A helical minibinder against a GAF domain-containing protein

The target, a GAF domain-containing protein from Actinomycetota: MLGLRRKRKDDVDAQVVLENLQRLEAVNATHLIGSEPRPEFDDLAEKASDALRAPMAFLSIVTADRTHLVGAAGLDGELEEVRQVACEESYCQHVVAFDDVLVVDNALADSLVADHPATADGVRAYLGVPIRKNGHTIGSFCVVDRKPRRWTDRNLATLEALAAQVTEAIG

The starting binder: NKEEEDREALVEIFRIFAELREILQSGKSISKEEANEYLERYHPYRKKLSRRNRMMIRREFYAILEAILENLARNR

Predicted complex (target, then binder):
């Protein structure tokens, strides 16, 4: 299984990584926070949702305290309009903190996220890859499902190929 | 003891915030190295805070962090 083959870093202070000034400078250099929406990021999220057959997909750009859903597929309700959540309410903070792919096949069985607010809210599977700018991890490109999944190497390769297009579009 | 640690940490954090605000309001440039030194002082005290006090200071901390980033950007 893809998730069992990947080790997670165990000496990371996530809050220090999220608040790192050089990382936040890279976030700001994208000019994506507080700017006009760019439909190509929604389009890339839709492509990821379709290709991985997952009901939700996001390009998340992560500041020190907020996760901004700069591209999104499968959102509804208030979140579709607000397009952001606290970092504590999203698994994407972990992609940034680890600077590595996050593979969650079954959130209820995963010690990192079993007690996480997003898990309580119904998330069961997550596959996210880091998005980088100027050598720093600024966010995650991810797919999300409310049912457990078995993420494969092919799923990851597909998501990484789309993430490369995301990175090119960010500039 | 824990309560004393929490209160003492909070005092130090507000001292750090006051020092940073004075720099950021003076029109002076803060160097990246100086800003990182303040954050290195801040993080251990934050860890000592109760959950309640960590939540109380969040808005002010993030406002200061944004002001640091704006200062660094203007002085590039």
């Amino acid at each position: 299984m893809l998730g069992l083959r990947r080790k997670r870093k165990d000496d990371v202070d996530a809050q220090v990584v999220l608040e790192n000034l050089q990382r936040l400078e890279a976030v700001n250099a994208t000019h994506l926070i507080g700017s006009e929406p760019r439909p190509e990021f929604d389009d890339l999220a839709e492509k990821a949702s379709d290709a991985l057959r997952a009901p939700m997909a996001f390009l998340s750009i992560v500041t020190a305290d907020r996760t901004h859903l700069v591209g999104a597929a499968g959102l509804d309700g208030e979140l579709e309009e607000v397009r952001q959540v606290a970092c504590e309410e999203s698994y994407c903070q972990h992609v940034v903190a680890f600077d590595d792919v996050l593979v969650v096949d079954n959130a209820l069985a995963d010690s990192l996220v079993a007690d996480h607010p997003a898990t309580a809210d119904g998330v069961r599977a997550y596959l996210g890859v880091p998005i980088r700018k100027n050598g720093h991890t600024i966010g995650s490109f991810c797919v999300v499902d409310r049912k457990p999944r078995r993420w494969t190497d092919r799923n990851l390769a597909t998501l990484e190929a789309l993430a490369a297009q995301v990175t090119e579009a960010i500039g | 003891n824990k309560e004393e640690e929490d209160r003492e940490a909070l005092v130090e954090i507000f001292r750090i915030f006051a020092e940073l605000r004075e720099i950021l309001q003076s029109g002076k440039s803060i160097s990246k190295e100086e800003a990182n030194e303040y954050l290195e002082r801040y993080h251990p005290y934050r860890k000592k805070l109760s959950r309640r006090n960590r939540m109380m200071i969040r808005r002010e901390f993030y406002a200061i962090l944004e002001a640091i980033l704006e200062n660094l950007a203007r002085n590039r």

The site centred on a helical stretch of the target from Gln15 to Asn28, with Asp13, Ala64, Asp65 and Glu88 nearby. The binder met it with its second and third helices, setting Leu39, Leu65, Ile68 and Leu69 against the patch formed by target Leu21 and Leu24. Binder Lys32, Lys47 and Arg58 made salt bridges to target Glu25, Asp13 and Glu88, respectively. Every structure and binding outcome here is a prediction from a modelled interface, and none was measured.

1. For Tyr62Val, the computed result was weaker binding than the starting design. On the third helix, Tyr62 had hydrogen-bonded to target Gln15 and rested against Ala64 and Asp65; valine reached only Asp65. Binder Leu65 also lost target Leu24, while Leu69 picked up Glu25, suggesting a shift in the helix's packing.

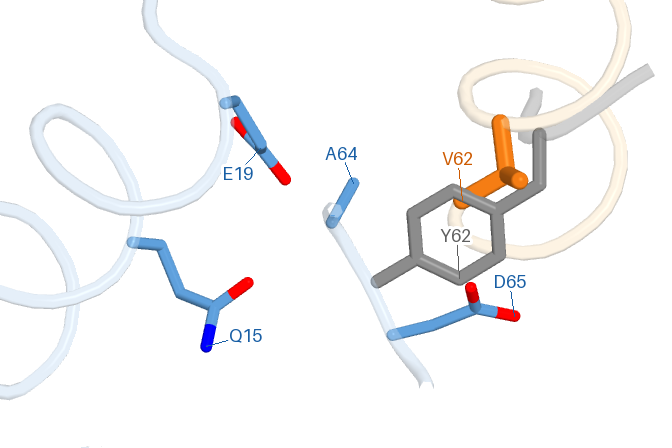
Tyr62Val near target Gln15, Glu19, Ala64 and Asp65, with the old side chain gray, the new one orange and target residues blue. The close-ups each come from a single predicted structure, whose polar contacts are dashed; some don't hold up in repeat predictions, and the text doesn't count them.

2. Leu69Lys seemed to diminish predicted affinity sharply. Leu69, further along that helix, had lain against target Leu21 and Leu24, and with lysine the complex could not be modelled reliably. Burying a charge against two leucines was probably too costly.

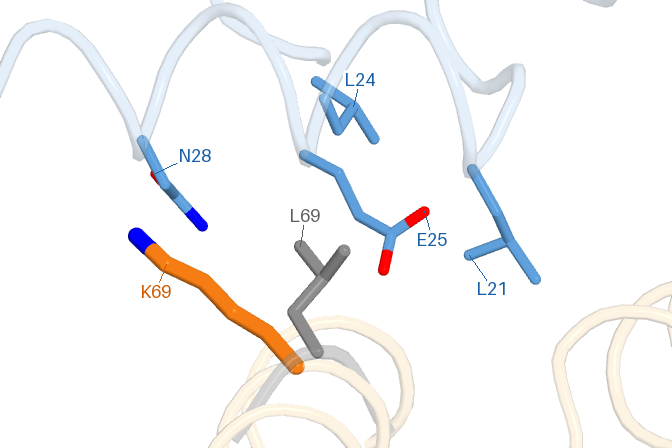
Leu69Lys, overlaid on the earlier design's pose, near target Leu21, Leu24, Glu25 and Asn28.

3. Given Arg58Ile, predicted binding dropped steeply. Isoleucine could not replace the salt bridge from the third helix to target Glu88, and no convincing pose emerged. The charge pair may have anchored this end of the interface.

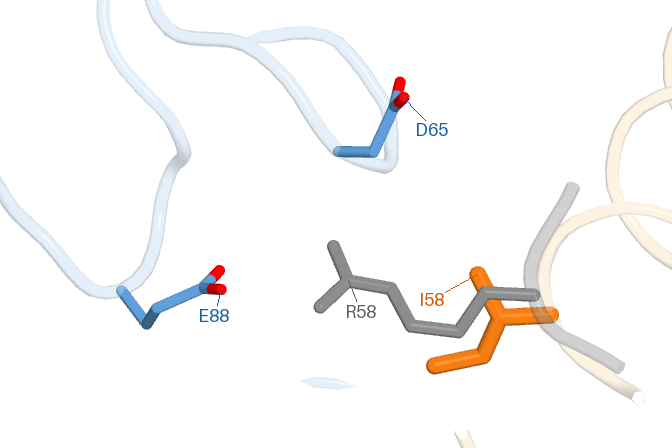
Arg58Ile beside target Asp65 and Glu88.

4. With Leu39Tyr + Tyr42Glu, both on the second helix, modelled binding worsened greatly. Leu39 had packed against target Leu21, Tyr42 had only grazed target Glu19, and the variant's placement was uncertain. Crowding at Leu21 or repulsion from Glu19 could explain it, but the mutations were not tested separately.

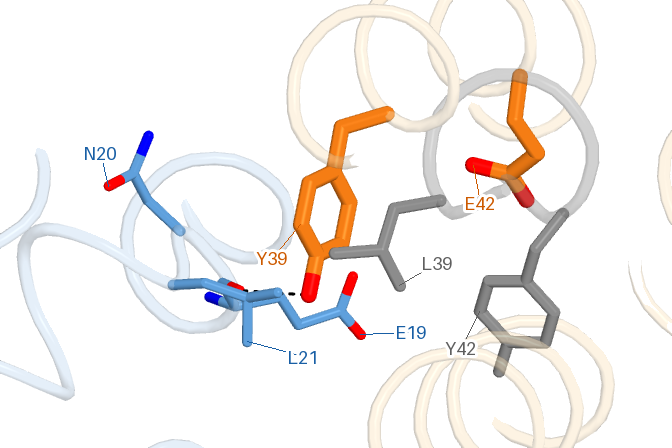
Leu39Tyr + Tyr42Glu near target Glu19, Asn20 and Leu21.

5. Asn36Leu was computed to bind far more weakly. Asn36, on the second helix, had just brushed target Leu21 and Gln22, and leucine left the binder without a dependable pose. Those faint contacts did not explain so large a loss.

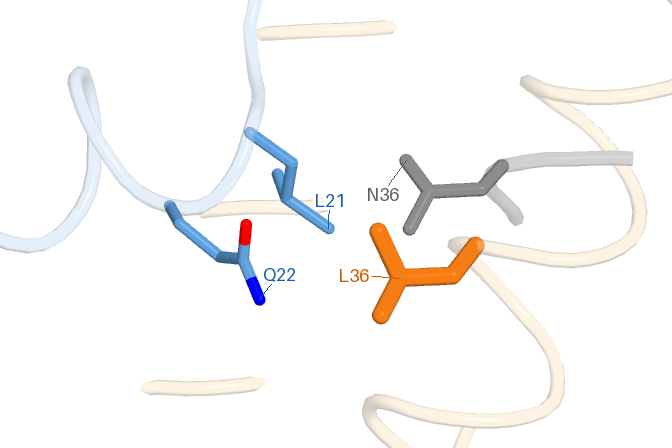
Asn36Leu beside target Leu21 and Gln22.

6. Arg58Lys appeared to enhance predicted affinity, and this candidate became the best design so far. Lysine kept the salt bridge to target Glu88. Its shorter, slimmer side chain may have fitted better, although the contacts themselves showed no difference.

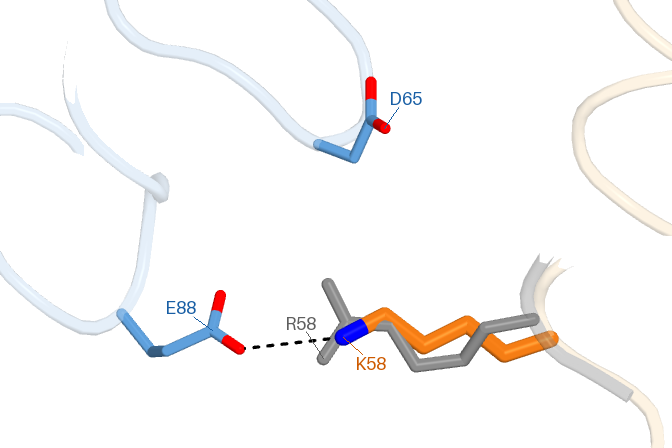
Arg58Lys beside target Asp65 and Glu88.

7. Given Lys58Tyr + Leu72Lys, predicted binding fell far below the best design so far. Tyrosine removed the charge facing target Glu88, while lysine replaced a third-helix leucine that had lightly touched target Leu21 and Glu25. No trustworthy pose remained, and either mutation could have been responsible.

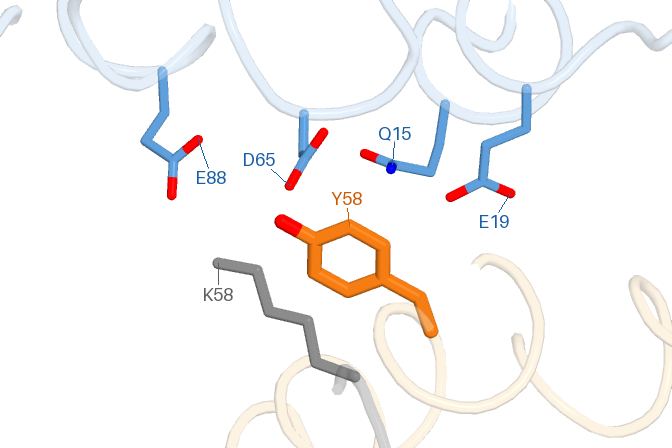
Lys58Tyr, overlaid on the earlier design's pose, near target Gln15, Glu19, Asp65 and Glu88.

8. For Leu72Met alone, the modelled consequence was much poorer binding. Methionine settled against target Glu25, where leucine had only skimmed Glu25 and Leu21. The firmer contact evidently bought nothing, and the reason for the loss was unclear.

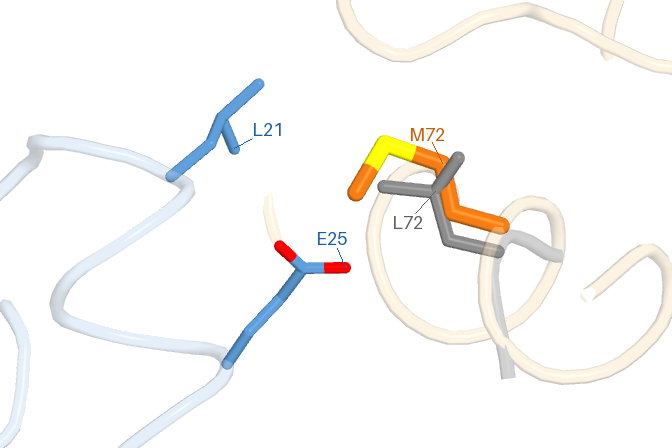
Leu72Met beside target Leu21 and Glu25.

9. The computed result for Lys58Asn was far weaker binding. Short and neutral, asparagine lost the salt bridge to target Glu88 and found no lasting contact in its place. Taken with isoleucine, it suggested that the position needed a long, positively charged side chain, and that polarity alone would not do.

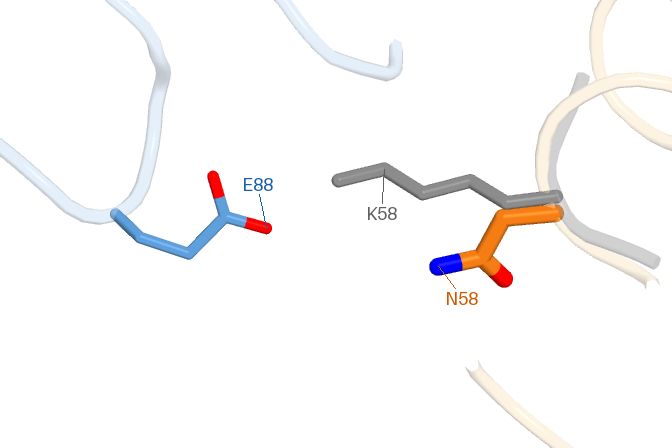
Lys58Asn with target Glu88.

10. Leu69Tyr seemed to cut predicted affinity severely. Where leucine had fitted against target Leu21 and Leu24, tyrosine gave no credible docking arrangement. Like lysine, it was longer and ended in a polar group, probably a poor match for this nonpolar patch.

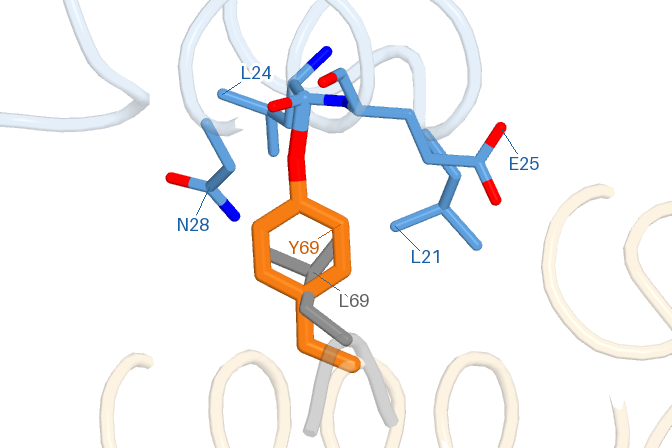
Leu69Tyr near target Leu21, Leu24, Glu25 and Asn28.

11. Given Tyr62Gln, predicted binding stayed about level, and the mutation was not kept. Glutamine held on to target Asp65 but gave up tyrosine's hydrogen bond to Gln15 and its packing against Glu19 and Ala64. The ring and its hydrogen bond therefore looked dispensable. Valine had kept the same contact yet fared worse, perhaps because a beta-branched residue suits a helix less well.

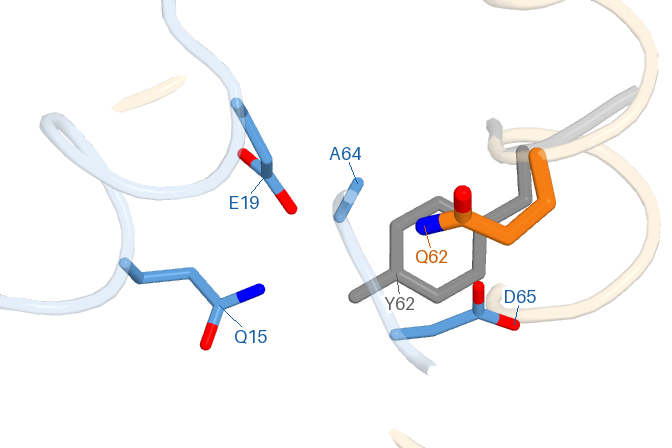
Tyr62Gln near target Gln15, Glu19, Ala64 and Asp65.

12. With Lys32Leu + Arg59Gln, modelled binding improved, and both mutations joined Lys58 in the best design so far. On the second helix, position 32 traded a salt bridge with target Glu25 for packing against Leu21 and Gln22. Position 59, on the third, made no persistent target contact before or after, and binder Arg46 lost touch with target Gln15. Better cover for Leu21 was a plausible cause, but neither mutation was tried alone.

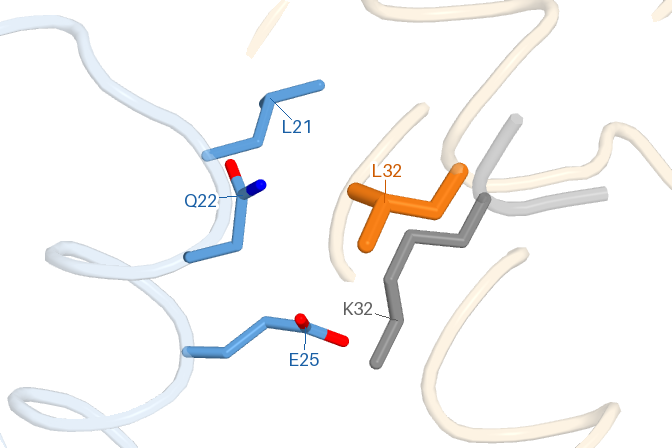
Lys32Leu beside target Leu21, Gln22 and Glu25.

13. Leu72Ser was computed to bind much more weakly than the new best design so far. Leu72 had made only glancing contact with target Glu25, yet serine left the pose unresolved. Since methionine had also done badly, leucine's particular shape may have supported the end of the helix in a way the contacts did not reveal.

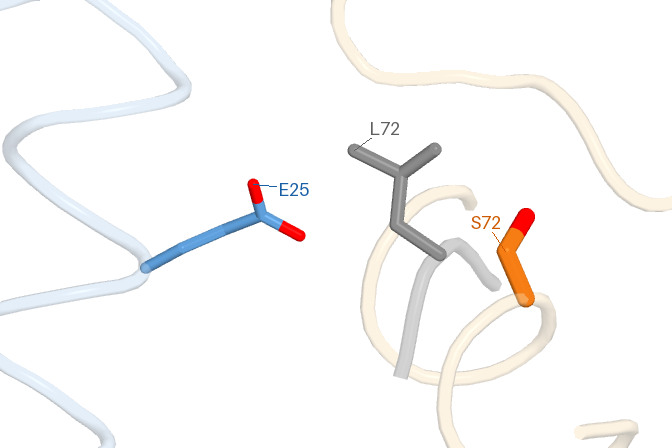
Leu72Ser, overlaid on the earlier design's pose, with target Glu25.

14. Glu19Ala, on the binder's first helix, seemed to leave predicted affinity essentially intact and was not carried forward. Neither side chain made sustained contact with the target, consistent with a position outside the interface.

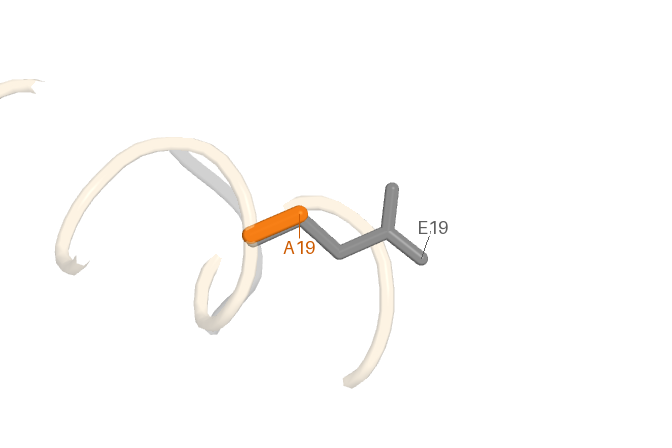
Binder Glu19Ala, with no target residue close enough to be drawn.

15. Given Leu69Trp, predicted binding dropped heavily. Tryptophan kept target Leu24 but exchanged Leu21 for Glu25. Elsewhere, binder Leu32 gained target Glu25, Asn36 packed against target Leu21 and hydrogen-bonded to its backbone, and Leu65 lost target Glu19. The large ring probably forced a poorer fit that the new contacts could not offset.

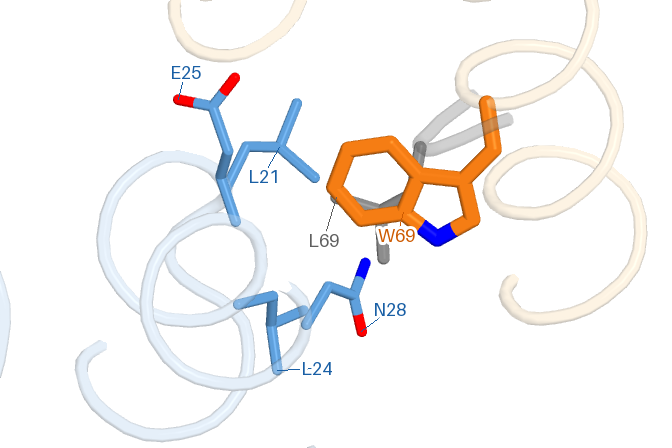
Leu69Trp near target Leu21, Leu24, Glu25 and Asn28.

The best design overall was candidate 12, carrying Lys32Leu + Arg58Lys + Arg59Gln. It had a confidently modelled interface and was predicted to bind far better than the starting design.

Its sequence: NKEEEDREALVEIFRIFAELREILQSGKSISLEEANEYLERYHPYRKKLSRRNRMMIKQEFYAILEAILENLARNR

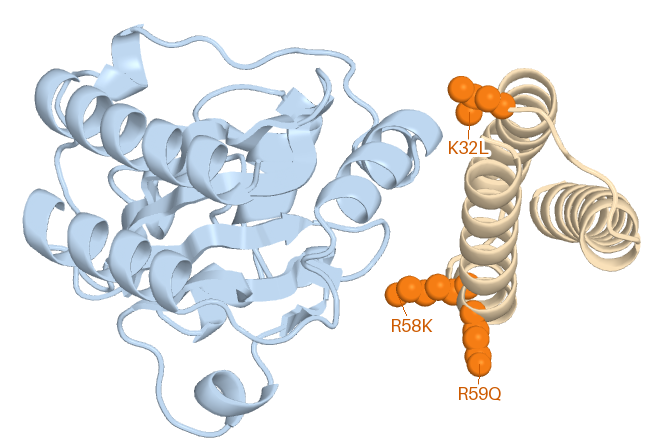
The final complex, with the target pale blue, the binder pale orange and the side chains that differ from the start as orange spheres.

For this target, the predictions favored aliphatic packing over Leu21 and Leu24, supplied by binder Leu39, Leu65, Ile68 and Leu69 and extended by Leu32, whose benefit was seen only alongside Gln59. They also favored a positive charge at binder position 58 facing target Glu88, with lysine ahead of arginine. In the final model, binder Lys47 and Arg76 paired with target Asp13 and Glu25, His43 packed against target Val16 and hydrogen-bonded to target Glu19, and Phe61 lay against that same glutamate, though none of these was varied. Position 62 accepted tyrosine or glutamine better than valine.

The changes to avoid, by these predictions, were a neutral residue at 58, a charged or aromatic one at 69, and the combination Leu39Tyr + Tyr42Glu. Binder Asn36 and Leu72 were also best left alone, because every replacement tried there was costly despite their slight contact with the target.